User: What surface does this minibinder cover on its target, an archaeal lipoate–protein ligase?

Target: MYPENGILKGEMKVAGGKLIKCRMTVRTGIIVNIKLSGDFFMHPEEKIDELEEKLAGCPLDEKHLRNICSPFFEGVELIGATPEDFIAVMLKANRRDN

Starting binder: NPPLKQHPSFRTLLKLFDVLQRRGASAEVLAVLERKFRRRMRRLIRKGELTEENIRRIRRNPLARRAYESFMRDYLNGEDQEDYDDDQ

Computed backbone of the complex, before any changes:
């Protein structure tokens, strides 16, 4: 199942009006690369790079995204966003390009 | 030149101070928080956006108040004037 191809961008305001952004290249429903940014605090700070690396090769659907994200966020301090917010912004980006 | 991925707003930083005040925090986390707080404060002052309301919010939290007082002491003495090559 391959819902989107190409360059996808998404942004979403989370609870409290904070902005999360993603930009990713997707081919045949698989994330080729992704960049995440926004109004949040994650510590250790380099963990966001690790998340981006783990998401490369992940099918762009809720089940696979959750399998990566849920255990990942157990090892970080995260303020201003939730793990579900990151999943939501990636799924929302799948609707932005034609 | 890797872009910054985490751009916590002033409000997010105050929320983080509140969380860490209640739970406690490692020295490592507090150092990162203080670095981000100082960067945001410099920005607010340079843009003329540091309001009395923002200062009142800082003063409500002992960790934030301490960071603010330390920052302002350095800033007013000219010791926190880092190079200004941060463009928006």
């Amino acid at each position: 199942m391959y819902p989107e191809n190409g360059i996808l961008k998404g942004e979403m305001k989370v609870a409290g009006g904070k902005l999360i952004k993603c930009r990713m290249t997707v081919r045949t429903g698989i994330i080729v690369n992704i960049k995440l940014s926004g109004d949040f605090f994650m510590h250790p700070e380099e963990k966001i790079d690790e998340l981006e690396e783990k998401l490369a090769g992940c099918p762009l659907d809720e089940k696979h995204l959750r399998n990566i994200c849920s255990p990942f966020f157990e090892g970080v301090e995260l303020i201003g966003a939730t793990p579900e917010d990151f999943i939501a912004v990636m799924l929302k980006a799948n609707r932005r390009d034609n | 030149n890797p872009p910054l991925k985490q751009h916590p707003s002033f409000r997010t930083l105050l929320k983080l101070f509140d969380v860490l005040q209640r739970r406690g925090a490692s020295a490592e986390v507090l150092a990162v928080l203080e670095r981000k707080f100082r960067r945001r404060m410099r920005r607010l002052i340079r843009k003329g956006e540091l309001t009395e309301e923002n200062i009142r919010r800082i003063r409500r939290n002992p960790l934030a108040r301490r960071a603010y007082e330390s920052f302002m002491r350095d800033y007013l003495n000219g010791e926190d004037q880092e190079d200004y090559d941060d463009d928006q």

Reply: It covers the target's strands and loop from Lys35 to His43, a helix bearing the acidic Glu45, Asp49 and Glu52, and nearby Lys18, Glu77 and Ile79. The structures are computed, and each verdict on binding comes from a prediction of interface quality, not a measurement.

User: What happens when binder Lys5 changes to Arg?

Reply: Predicted binding is about the same, so Lys5 stays. Arginine loses contact with target Ile48 but keeps the positive charge and the salt bridges to Asp49 and Glu52.

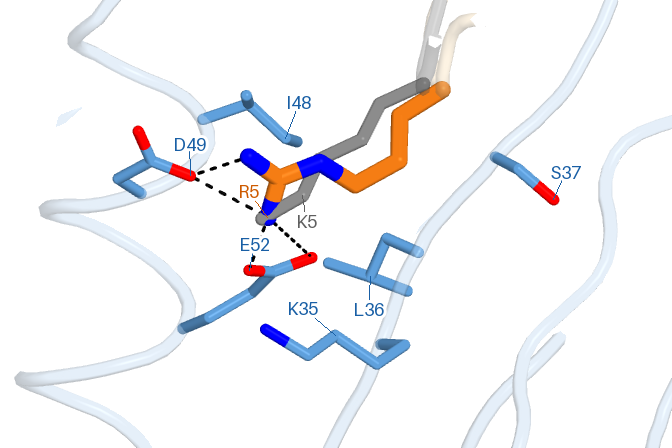
Lys5 to Arg, with the old side chain gray, the new one orange, and target residues including Ile48, Asp49 and Glu52 blue. Throughout, dashed lines are the polar contacts of just the one model drawn; some don't hold up in repeat predictions, and the text doesn't count them.

User: And binder Ser9 to Arg?

Reply: Computed binding goes down sharply. Serine hydrogen-bonds to target Asp39 through both backbone and side chain. The variant cannot be placed reliably, but arginine may be too bulky here despite its complementary charge.

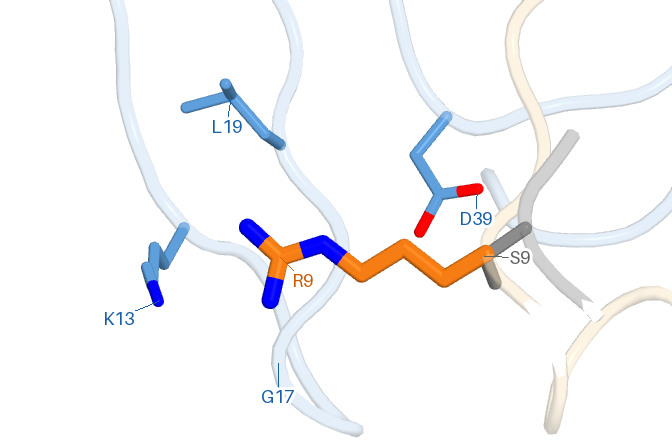
Ser9 to Arg, beside target Lys13 and Asp39.

User: What about Val19 to Met with Arg23 to Tyr, in the binder's first helix?

Reply: This design ranks far worse. Val19 rests against target Ile79, and Arg23 pairs with target Glu77. Tyrosine cannot form that salt bridge, but the new arrangement is uncertain, and neither change can be blamed alone.

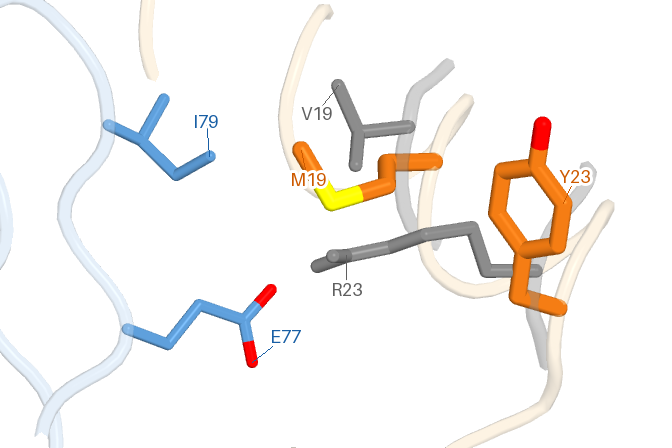
Val19 to Met and Arg23 to Tyr, with target Glu77 and Ile79.

User: How does Gln6 to Pro fare in the binder's loop?

Reply: Predicted binding is weaker. Glutamine lies against target Phe40 and Met42 and hydrogen-bonds to the backbone of Met42 and Glu45. Proline has no side-chain amide for such bonds, though its own contacts are unresolved.

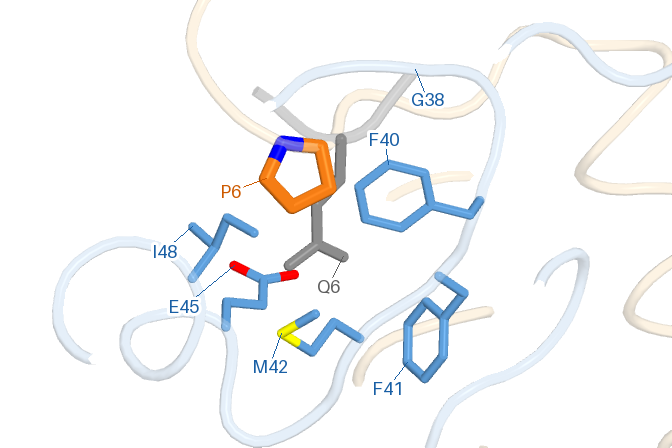
Gln6 to Pro, near target Phe40, Met42 and Glu45.

User: And its neighbour, His7 to Ile?

Reply: The design is less likely to bind, by the model. His7 shares a backbone hydrogen bond with target Gly38, which isoleucine could also make. With no dependable structure, the contacts leave this unexplained.

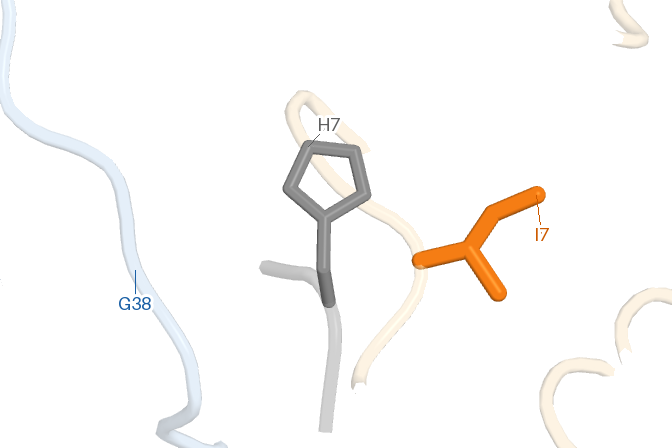
His7 to Ile, beside target Gly38.

User: What does binder Gln6 to Trp do?

Reply: It is expected to reduce affinity. Its placement is uncertain, but the large ring may fit poorly where glutamine reaches the target backbone.

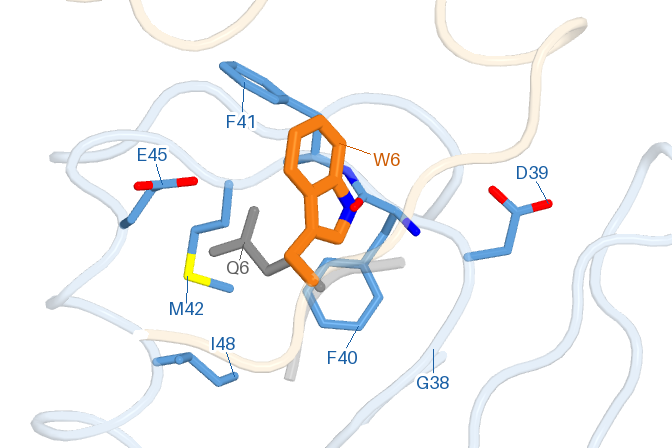
Gln6 to Trp, overlaid on the earlier design's pose, near target Phe40 and Met42.

User: Suppose binder Lys5 to Asn comes with Val32 to Tyr?

Reply: Computed binding falls steeply. Asparagine lacks the charge for target Asp49 and Glu52, while tyrosine adds bulk where valine meets target Phe41 and Glu45. Either could matter, and no reliable complex emerges. The starting binder remains the working design.

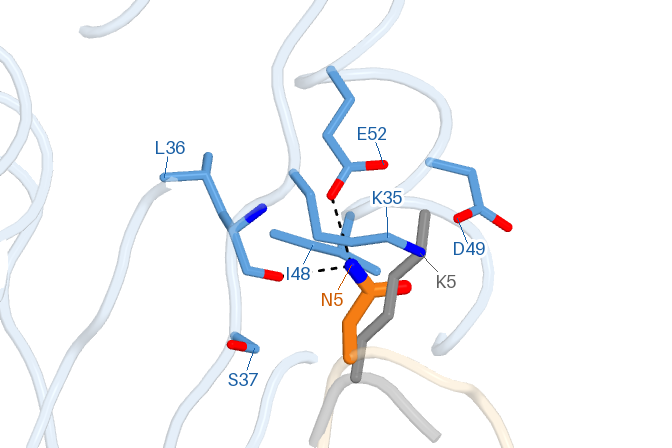
Lys5 to Asn, with target Ile48, Asp49 and Glu52.

User: What about Lys15 to Glu in the binder's first helix?

Reply: Predicted binding is stronger, and this becomes the working design. Lysine touches target Ile79 but sits near the positive target Lys18. Glutamate turns that likely repulsion into a salt bridge. Binder Pro8 and Thr12 also gain contact with target Phe40, while binder Gln6 loses its bond to target Glu45.

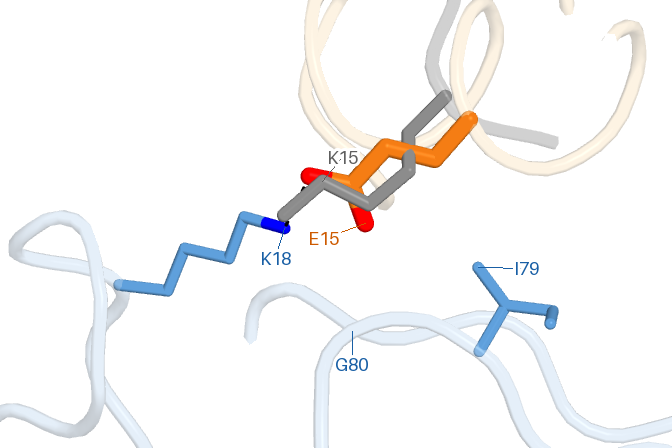
Lys15 to Glu, beside target Lys18 and Ile79.

User: From there, binder Gln6 to Tyr?

Reply: It ranks far worse. The new contacts cannot be trusted, but an aromatic ring probably cannot reproduce glutamine's hydrogen bond to the backbone of target Met42.

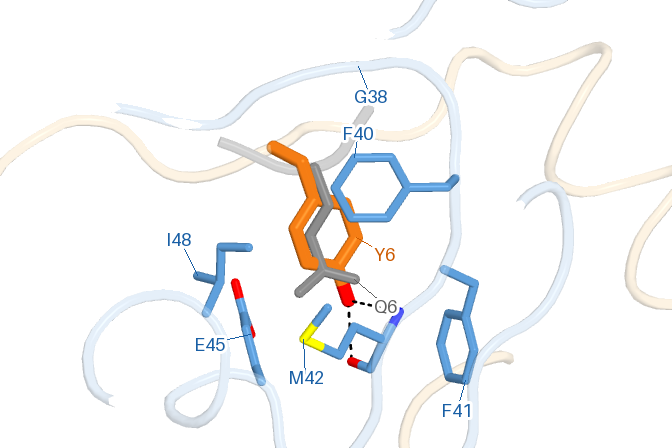
Gln6 to Tyr, near target Phe40 and Met42.

User: And binder Lys5 to Arg with Val32 to Ser?

Reply: Computed binding holds about level, and neither change is kept. Arginine preserves the salt bridges and touches target Ser37 instead of Ile48. Serine still meets target Phe41 but loses valine's contact with Glu45.

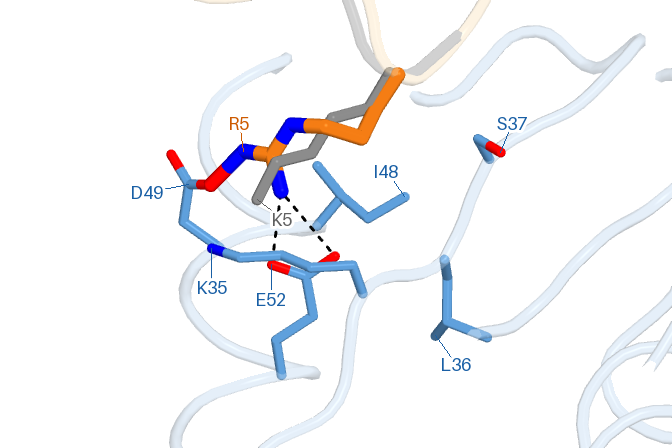
Lys5 to Arg, with target Ser37, Asp49 and Glu52.

User: How about binder Pro8 to Gly with Thr12 to Tyr?

Reply: Predicted binding is much weaker. Both original residues touch target Phe40, and threonine hydrogen-bonds to target Lys18 and Asp39. Glycine may loosen the loop and tyrosine may crowd the site, but the structure is uncertain and their effects cannot be separated.

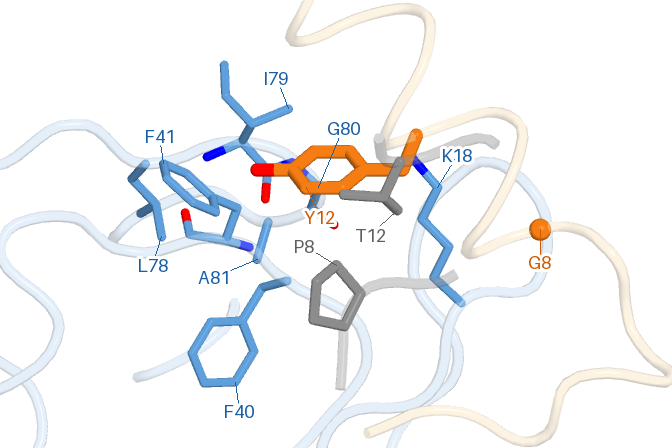
Pro8 to Gly and Thr12 to Tyr, overlaid on the earlier design's pose, near target Lys18, Phe40 and Ile79.

User: What of Val32 to Ser with Lys36 to Trp, in the binder's second helix?

Reply: The pair is expected to enhance affinity, and both join the working design. Lysine's salt bridge to target Glu45 gives way to hydrogen bonds from both new residues, and both still touch target Phe41. Tryptophan's broad ring plausibly suits that aromatic surface, though no design isolates it.

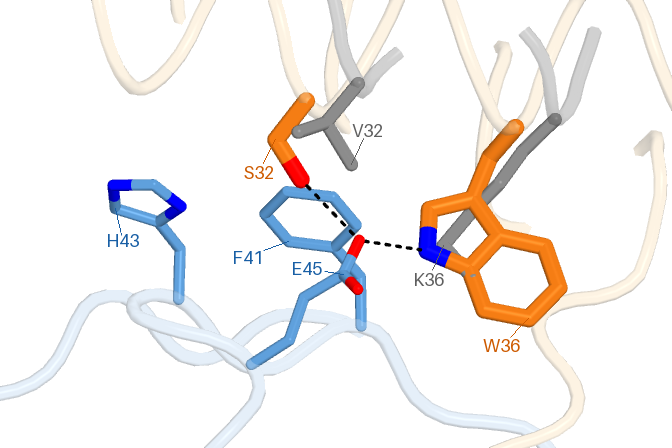
Val32 to Ser and Lys36 to Trp, with target Phe41, His43 and Glu45.

User: And binder Gln6 to Glu?

Reply: Computed binding drops a long way. The variant has no trustworthy placement, but glutamate, though shaped like glutamine, cannot donate a hydrogen bond to target Met42's backbone, and target Glu45 may repel it.

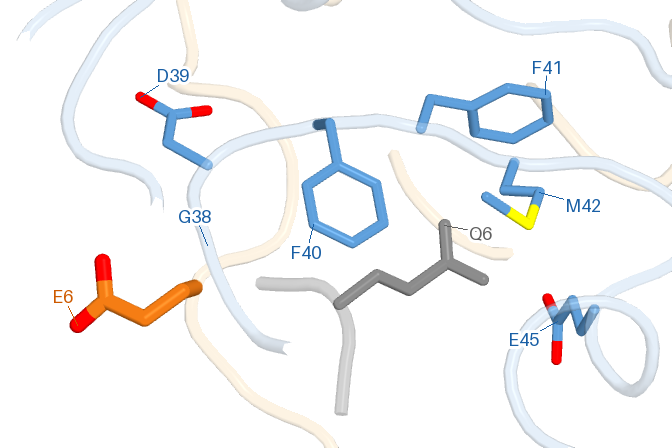
Gln6 to Glu, overlaid on the earlier design's pose, near target Met42 and Glu45.

User: What does Leu20 to Arg do in the binder's first helix?

Reply: The design ranks worse. Leucine only grazes target Glu77. Arginine forms a salt bridge there, but binder Arg23 loses its own, so the two seem to compete for one partner.

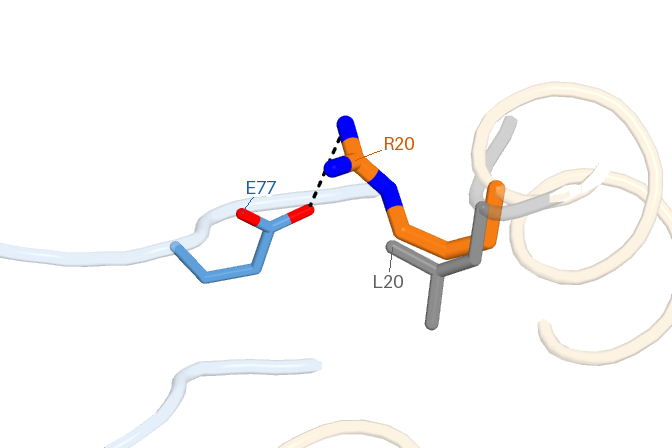
Leu20 to Arg, beside target Glu77.

User: And Leu16 to Ala in the same helix?

Reply: Computed binding goes up, so Ala16 enters the working design. Leucine touches target Phe41 and Ile79, alanine only Ile79. However, binder Glu15 and Leu20 now reach Ile79, and binder Leu33 reaches Phe41. The smaller side chain may let the helices settle closer, although binder Pro8 and Thr12 lose some contact.

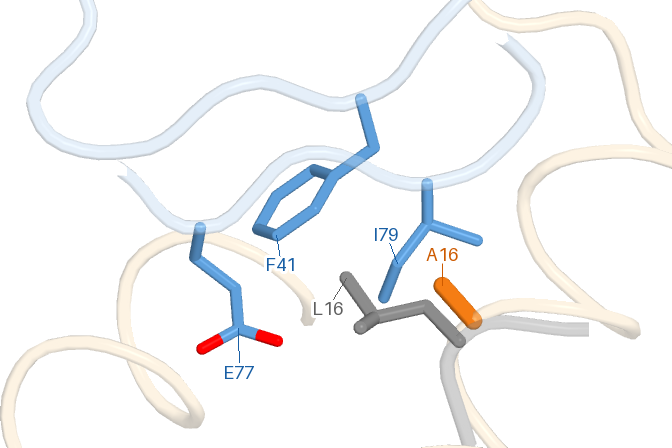
Leu16 to Ala, with target Phe41, Glu77 and Ile79.

User: How does binder Lys5 to Arg fare in this setting?

Reply: It ranks about the same, and lysine stays. Both residues touch target Ile48 and pair with Asp49 and Glu52, suggesting that either positive side chain serves.

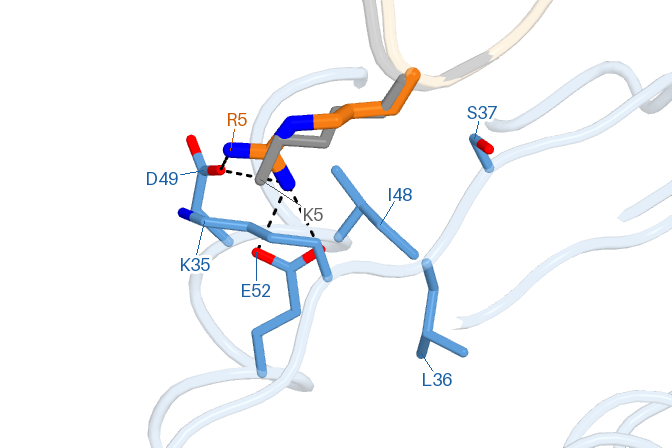
Lys5 to Arg, near target Ile48, Asp49 and Glu52.

User: What about binder Ser32 to Ile?

Reply: Predicted binding is weaker. In the working design, serine lies against target Phe41 and His43. Isoleucine keeps only Phe41, and binder Trp36 loses its hold on target Glu45, perhaps displaced by the added bulk.

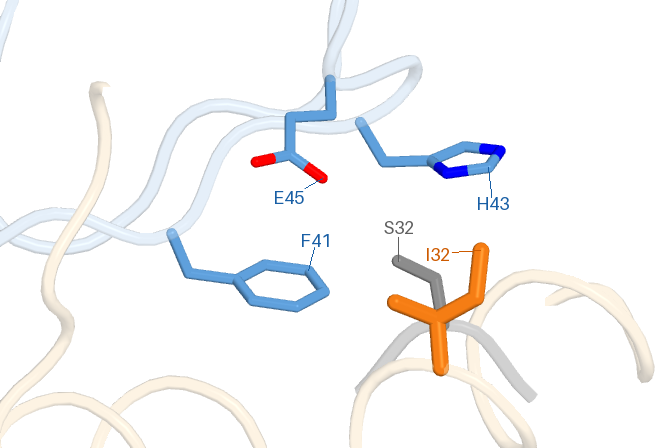
Ser32 to Ile, with target Phe41, His43 and Glu45.

User: And binder Ser9 to Tyr?

Reply: By the model, this design is far less likely to bind. Tyrosine leans on target Asp39 without serine's hydrogen bonds, and binder Lys5 loses its contacts with target Gly38 and Ile48. New contacts elsewhere apparently do not compensate.

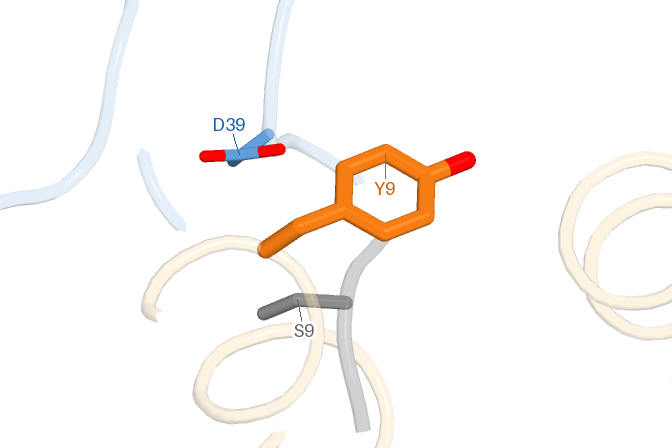
Ser9 to Tyr, beside target Asp39.

User: Which design ranks best overall?

Reply: The binder combining Lys15 to Glu, Leu16 to Ala, Val32 to Ser and Lys36 to Trp. Its predicted binding is far stronger than the starting binder's, and its interface is modelled with confidence.

Final binder: NPPLKQHPSFRTLLEAFDVLQRRGASAEVLASLERWFRRRMRRLIRKGELTEENIRRIRRNPLARRAYESFMRDYLNGEDQEDYDDDQ

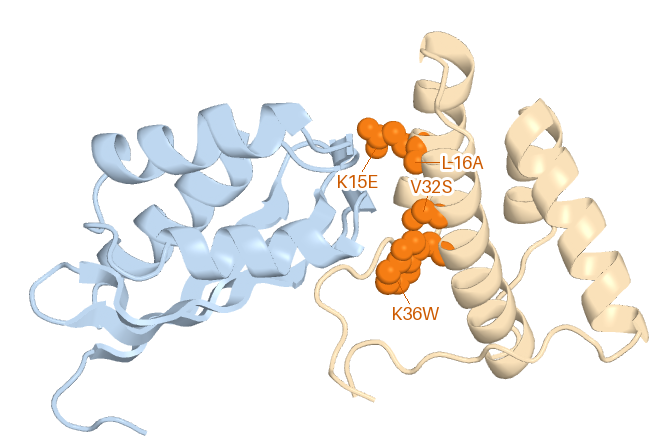
The whole final complex, with the target pale blue, the binder pale orange, and side chains that differ from the start as orange spheres.

User: What does this target want from a binder?

Reply: In the binder's loop, the predictions favor lysine or arginine at position 5 for target Asp49 and Glu52, glutamine at 6 for the backbone of target Met42, histidine over isoleucine at 7, and a small hydrogen-bonding serine at 9 for target Asp39.

In the binder's helices, they favor an acid at 15 facing target Lys18, and a small Ala16 alongside Val19 and Leu20 over target Ile79. Binder Thr12 and Arg23 supply polar links to target Asp39 and Glu77, respectively, while a compact Ser32 paired with aromatic Trp36 covers target Phe41, His43 and Glu45.

They disfavor bulky residues at binder positions 9 and 32, proline, aromatics or an acid at 6, a positive charge at 15, and a second arginine competing for target Glu77.